User: The target is the Replication factor-A protein 1 N-terminal domain-containing protein from Cotesia: MDPILSWRAMEQITEQGLKVEKPNLQFLGFKKVMCADKERYRVFLNDGITGNSFAMLAPELNHLITNNILTMYSIIQINRYGLSEAKKGDEIINVMVILDLKIQRPGREVPGEINFASE

The starting design is a 65-residue minibinder: QFSLSNVETFVKQYLQNPEGFEKGIASVAKKEDDDDPDIRKLARRIKKDLLKAKAIAQKIIKANQ

Folding the sequences together gives this model.
Amino acid sequence: MDPILSWRAMEQITEQGLKVEKPNLQFLGFKKVMCADKERYRVFLNDGITGNSFAMLAPELNHLITNNILTMYSIIQINRYGLSEAKKGDEIINVMVILDLKIQRPGREVPGEINFASE
Amino acid sequence: QFSLSNVETFVKQYLQNPEGFEKGIASVAKKEDDDDPDIRKLARRIKKDLLKAKAIAQKIIKANQ
């Protein structure tokens, strides 16, 4: 039985400042970024609204991306997170920093070029 | 075909809240114009899967009428 996603959890955490305990989210993908010459991963999460929401992995979790453990469409539970401020243009926004997660259901293998062509 | 299990969660999300799902599609579509080509490619893939899920959900709704 697939875990139920925590409806609007990203909005509640990052915009409303609410403490949401152990939200269930779906990993949609990542973007590698360099922060102060350190490798970081911005991650895209689905919280039931299907809009993309922004989070960052703590560096201790980078191995989940680099070793292909956390794959596209995996459903995860966030066991521990914090908030950090980031500058987006002229505004200050909150970014969820994931400190610990559990993969509740692995996603399918990341689709290759074939999935885009076979349609 | 082989992709149906990939979008199962999205199908459930559409059935639960179609209006919210449409807003999610629009949000992903904005990322198709991102400055980063990797982000554009990811957005196109996610949007494709969202649209597949919407079509499947709409067929389910019609079949239950």
């Amino acid at each position: 039985m697939d875990p139920i996603l925590s409806w609007r959890a990203m909005e509640q955490i990052t915009e409303q400042g609410l403490k949401v305990e152990k939200p269930n989210l779906q990993f949609l993908g990542f973007k590698k970024v360099m922060c102060a010459d350190k490798e970081r991963y911005r991650v895209f999460l689905n919280d039931g609204i299907t809009g993309n929401s922004f989070a960052m992995l703590a560096p201790e979790l980078n191995h989940l991306i680099t070793n292909n453990i956390l794959t596209m469409y995996s459903i995860i539970q966030i066991n521990r997170y914090g908030l950090s401020e980031a500058k987006k243009g002229d505004e200050i926004i909150n970014v969820m920093v994931i400190l610990d997660l559990k993969i509740q259901r692995p996603g399918r293998e990341v689709p290759g070029e074939i999935n885009f062509a076979s349609e | 075909q082989f992709s149906l299990s990939n979008v199962e969660t999205f199908v459930k999300q559409y059935l639960q809240n179609p209006e919210g799902f449409e807003k999610g599609i629009a949000s992903v579509a904005k990322k198709e114009d991102d400055d980063d080509p990797d982000i554009r490619k990811l957005a196109r893939r996610i949007k494709k899967d969202l649209l597949k899920a919407k079509a499947i959900a709409q067929k389910i709704i019609k079949a239950n009428q």

What is the site like?

Expert: It spans target strands bearing Gln26, Leu28, Lys31, Phe44, Asn46, Tyr73 and Arg105, plus nearby loops. The starting binder has no reliable placement there. Every structure and binding outcome here is computed, not measured.

User: The first mutant puts glutamine in place of Thr9 and tyrosine in place of Lys12, in binder helix 1, where neither has defined contacts. How does binding change?

Expert: Predicted binding stays about the same, so the start remains the baseline. Gln9 rests against target Leu5 and Gln26, while Tyr12 finds no lasting partner.

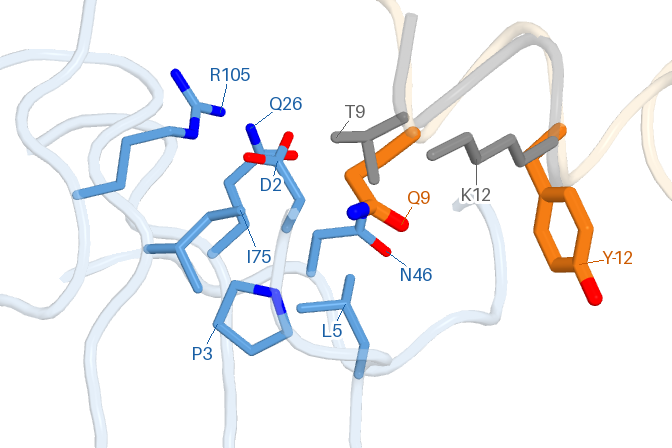
Gln9 and Tyr12 near target Leu5 and Gln26, with old side chains gray, new ones orange and target residues blue. Dashes in these pictures mark polar contacts in a single prediction; the discussion ignores those that don't recur across predictions.

User: How would those edits plus lysine in place of Glu8, also without defined contacts, change engagement?

Expert: They strengthen predicted engagement, and all three enter the baseline. Gln9 hydrogen-bonds to the target's Pro3 backbone and touches Leu5. Lys8 is the only difference from the previous mutant, yet has no steady partner, so contacts don't explain its benefit.

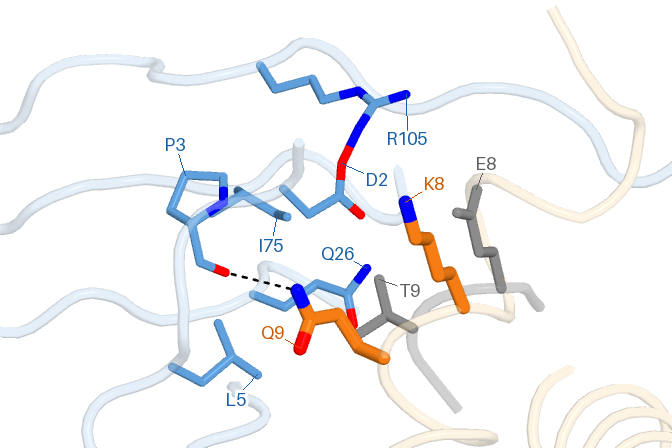
Gln9 and Lys8 near target Pro3 and Leu5.

User: Binder Gln13 hydrogen-bonds to target Asn46 and touches Gly48; Ile39 meets target Lys31. With leucine in place of Gln13 and methionine in place of Ile39, would binding hold?

Expert: No, it is predicted to fall sharply, leaving no reliable placement. Leucine's side chain cannot hydrogen-bond, which may matter, though Met39 could contribute.

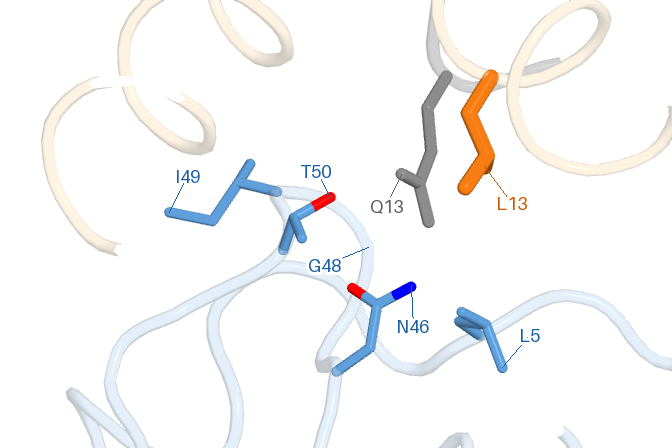
Leucine at 13 near target Asn46 and Gly48.

User: Try glutamine in place of Asn6, valine in place of Ile46 and histidine in place of Asp49. Asn6 touches target Tyr73 and bonds to Arg108's backbone, Ile46 contacts target Leu28 and Phe44, and Asp49 hydrogen-bonds to Tyr73. What happens?

Expert: Modelled binding erodes badly, and the pose becomes uncertain. Several contacts change together, so no single edit can be blamed.

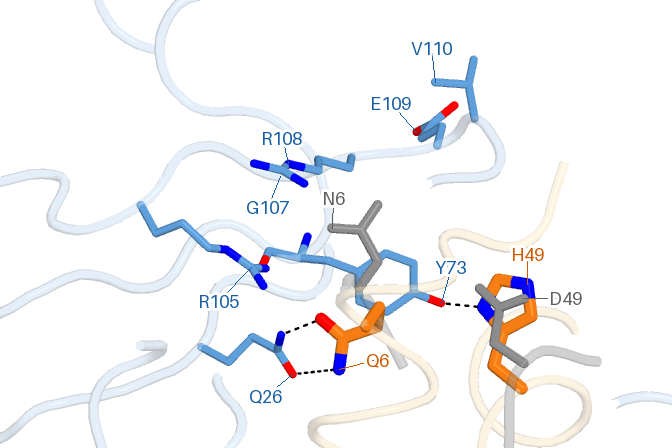
Gln6 and His49 near target Tyr73 and Arg108.

User: How would valine in place of Asn6 and threonine in place of Gln13, both hydrogen-bonding to the target, affect engagement?

Expert: Expected engagement weakens greatly, with no dependable pose. Valine lacks the amide, and threonine may be too short to reach target Asn46.

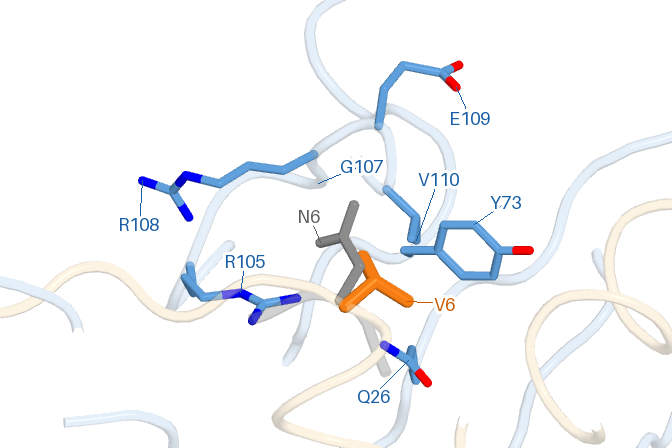
Valine at 6 near target Tyr73 and Arg108.

User: Binder Ser3 grazes target Glu109, Val110 and Pro111, and Gly24 grazes Thr50. With asparagine in place of each, would binding stay the same?

Expert: No, predicted binding decreases and the placement becomes unclear. Such faint original contacts offer little explanation.

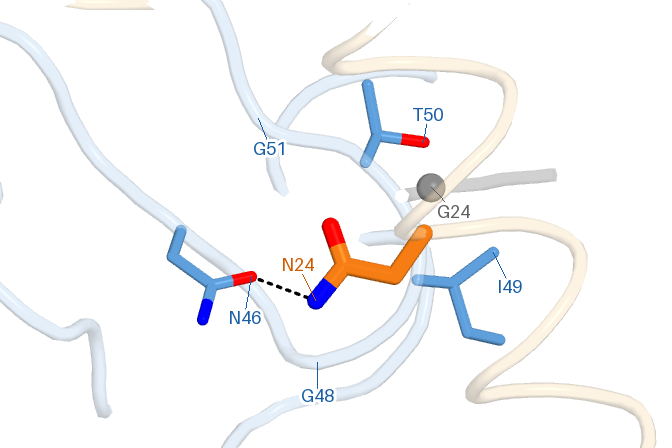
Asparagine at 24 near target Ile49 and Thr50.

User: What about tryptophan in place of Asp36, and phenylalanine in place of both Lys41 and Arg45? Asp36 forms a salt bridge with target Lys31, Lys41 has no steady partner, and Arg45 pairs with Glu109 and touches Met72.

Expert: Computed binding erodes severely, without a settled pose. Aromatic rings cannot replace salt bridges, which is a plausible cause.

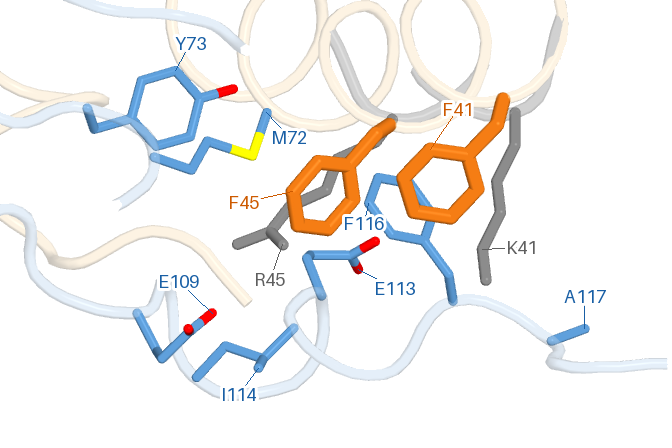
Phe45 and Phe41 overlaid on the baseline's pose, near target Met72 and Glu109.

User: How does engagement respond to glycine in place of Ser3, which skims the target's Glu109 loop, and leucine in place of Phe10, which leans on target Tyr73?

Expert: It weakens greatly in the prediction, and no clear pose emerges. Added flexibility or the smaller side chain could be responsible; this mutant cannot separate them.

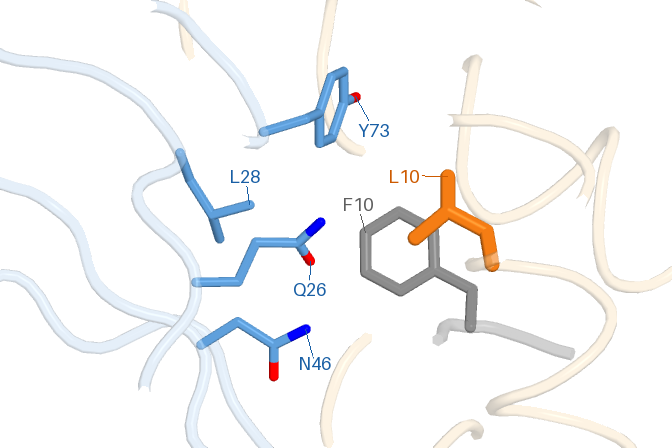
Leucine at 10 near target Leu28 and Tyr73.

User: Take histidine in place of Phe10, leucine in place of Phe21 and glutamate in place of Asp36. Phe10 contacts target Tyr73, Phe21 nothing steadily, and Asp36 target Lys31. Would binding be unchanged?

Expert: No, a large drop is predicted, with placement unresolved. Glutamate keeps the charge, so polarity at 10 or disturbed packing within the binder may be involved.

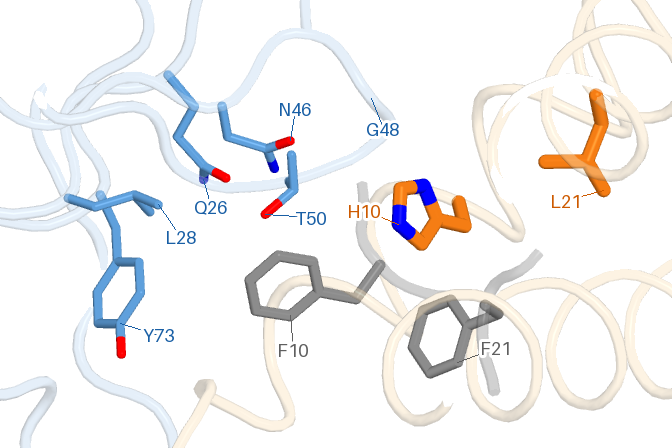
His10 and Leu21 near target Asn46 and Tyr73.

User: Consider tryptophan in place of Gln9, alanine in place of Ser27 and glutamate in place of Arg45. The originals bond to the target's Pro3 backbone, Asn52 and Glu109, respectively. What is the effect?

Expert: Predicted binding erodes steeply, with no trustworthy pose. Tryptophan may crowd the site, alanine loses a hydroxyl, and glutamate could repel Glu109.

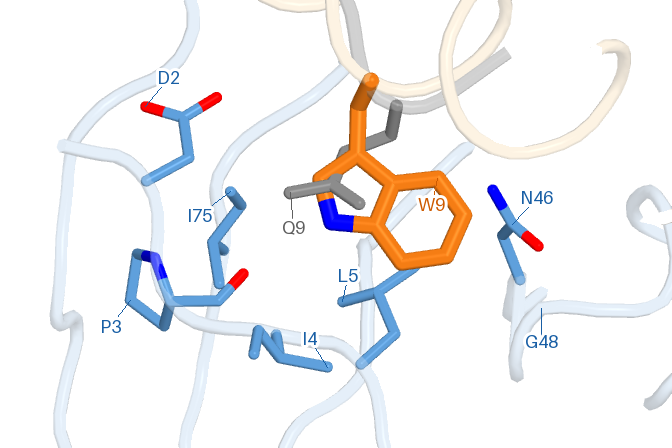
Trp9 overlaid on the baseline's pose, near target Pro3 and Leu5.

User: How would leucine in place of both Phe10, beside target Tyr73, and Gly24, just brushing Thr50, change engagement?

Expert: Modelled engagement strengthens greatly, making this the baseline. Leu10 keeps the Tyr73 contact. Leu24 nestles against target Asn46, Ile49 and Thr50, with a backbone-to-backbone hydrogen bond to Ile49. Binder Gln9 and Gln13 gain hydrogen bonds to target Gln26, and Gln9 reaches Arg105. Leu24 probably fills space that glycine left empty, though neither edit is tested alone.

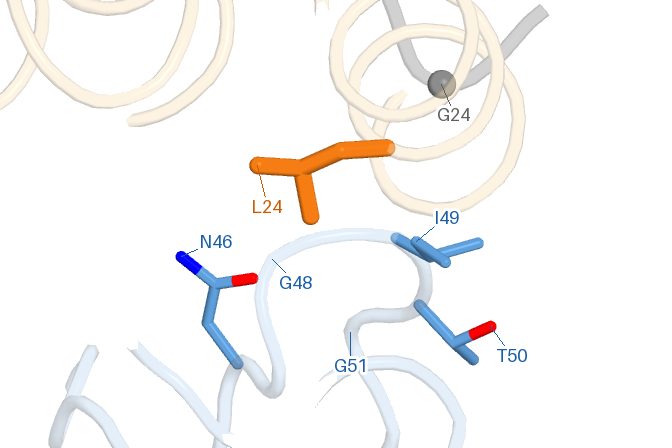
Leucine at 24 near target Asn46, Ile49 and Thr50.

User: Binder Ser5 hydrogen-bonds to target Arg105; Gln9 bonds to Gln26 and touches Asp2, Ile75 and Arg105. With alanine in place of Ser5 and serine in place of Gln9, would binding hold?

Expert: Yes, it is expected to stay about level, and the baseline stands. Ala5 only brushes Arg105, but Ser9 hydrogen-bonds to Asp2 and Gln26, perhaps compensating.

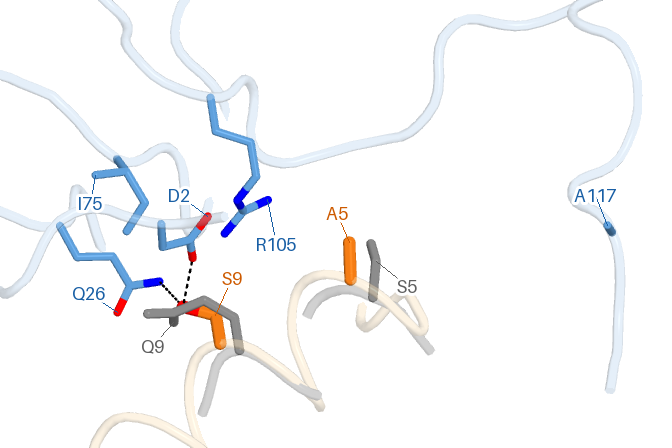
Ser9 and Ala5 near target Asp2, Gln26 and Arg105.

User: What does restoring threonine in place of Gln9 and glycine in place of Leu24 do? They currently meet target Gln26 and the Ile49 loop, respectively.

Expert: It erodes predicted binding drastically, and the pose is lost. Since position 9 tolerates small serine, losing Leu24's packing seems likelier to matter, although branched threonine may also fit poorly.

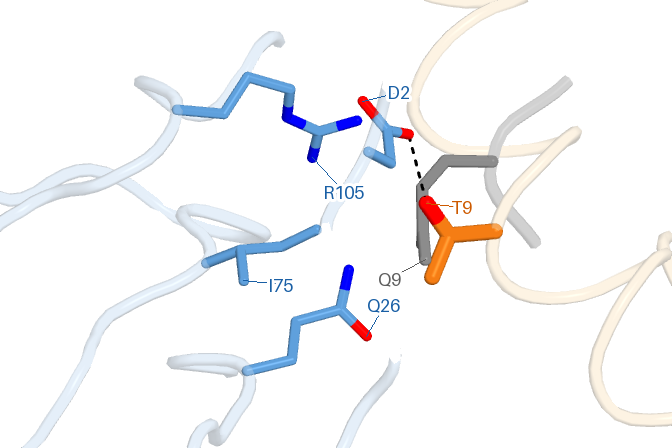
Threonine at 9 near target Gln26 and Arg105.

User: How would proline in place of Phe2 and asparagine in place of both Ser5 and Asp49 affect engagement? Phe2 has no steady partner, Ser5 bonds to target Arg105, and Asp49 to Tyr73.

Expert: Computed engagement weakens, and the binder shifts. Pro2 stays unpartnered, Asn5 merely grazes target Val110, and Asn49 still bonds to Tyr73. New contacts appear, including binder Val28 with target Phe44, but apparently don't compensate. Alanine at 5 also gives up the Arg105 bonds, so their loss alone is an unlikely explanation.

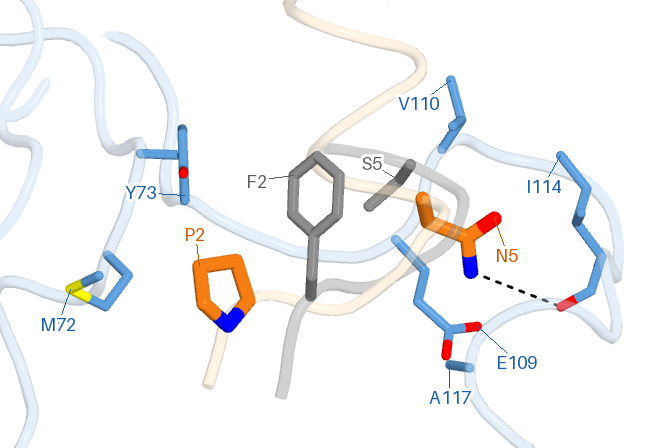
Asn5 and Pro2 near target Val110 and Tyr73, with the old binder overlaid on the new pose.

User: With histidine in place of Gln9, which bonds to target Gln26, and serine in place of Asp38, which pairs with target Lys31, would binding stay the same?

Expert: No, the prediction is a large decrease. His9 bonds to target Asp2 and Arg105 instead of Gln26, Ser38 hardly reaches Lys31, and binder Leu4 gains contact with target Phe116. Losing the salt bridge, the Gln26 bond or both probably outweighs the gains.

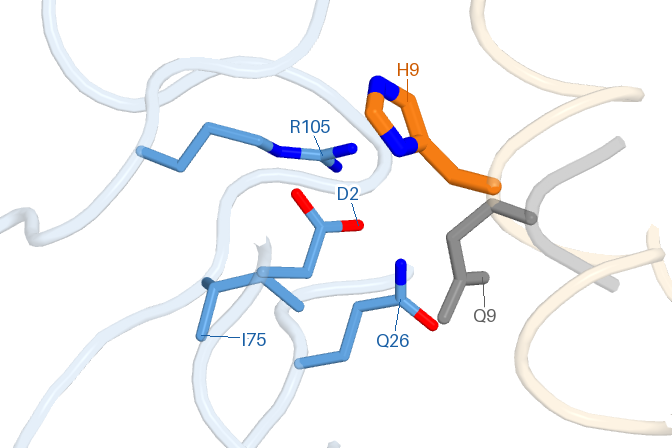
Histidine at 9 near target Asp2, Gln26 and Arg105.

User: How does binding change with valine in place of Ile46, against target Leu28 and Phe44, and histidine in place of Asp49, bonded to target Tyr73?

Expert: Predicted binding gets a boost, and both edits are kept. Val46 touches only Leu28, while His49 still bonds to and lies against Tyr73, so contacts don't clearly explain the gain. The earlier setback with this pair may reflect the accompanying Gln6 or the different baseline.

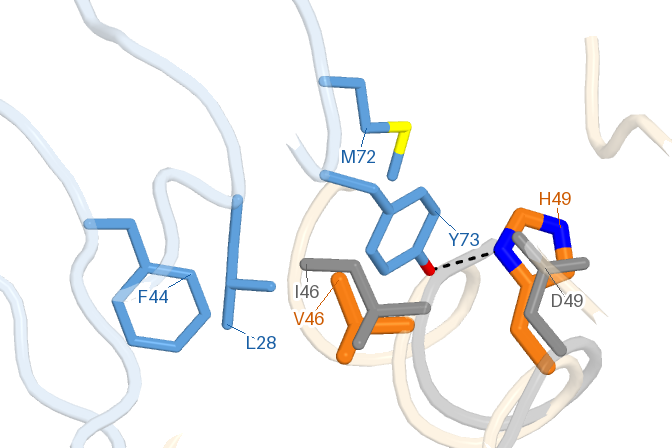
Val46 and His49 near target Leu28, Phe44 and Tyr73.

User: Which design comes out best?

Expert: That last mutant, with a confident modelled interface and far better predicted binding than the start. It carries Lys8, Gln9, Leu10, Tyr12, Leu24, Val46 and His49: QFSLSNVKQLVYQYLQNPEGFEKLIASVAKKEDDDDPDIRKLARRVKKHLLKAKAIAQKIIKANQ

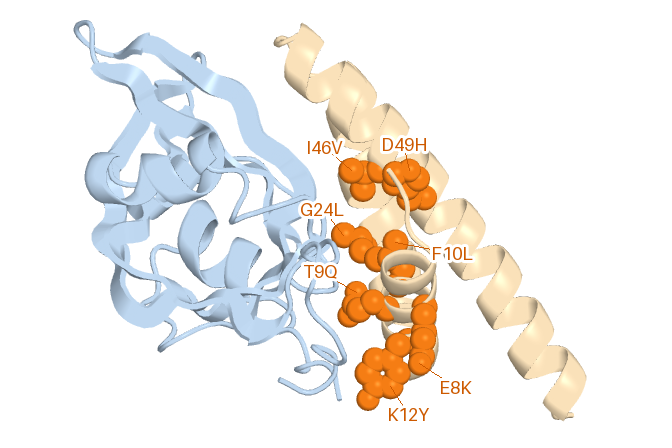
The final complex, with the target pale blue, the binder pale orange and changed side chains as orange spheres.

User: What does this target want from a binder?

Expert: The predictions favor nonpolar binder side chains at 24 against the target's Ile49 loop, at 10 against Tyr73, and at 42 and 46 over Leu28. Around these, they favor hydrogen bonds: binder Asn6 to target Arg105 and Gly107, glutamine or serine at 9 to Gln26, Gln13 to Gln26 and Asn46, and His49 to Tyr73. Acidic binder residues at 36 and 38 complement target Lys31.

They disfavor removing those acids, replacing binder Asn6, Gln13 or Arg45, returning to glycine at 24, and placing rings at 9. Each warning comes from combined edits, so individual blame remains uncertain.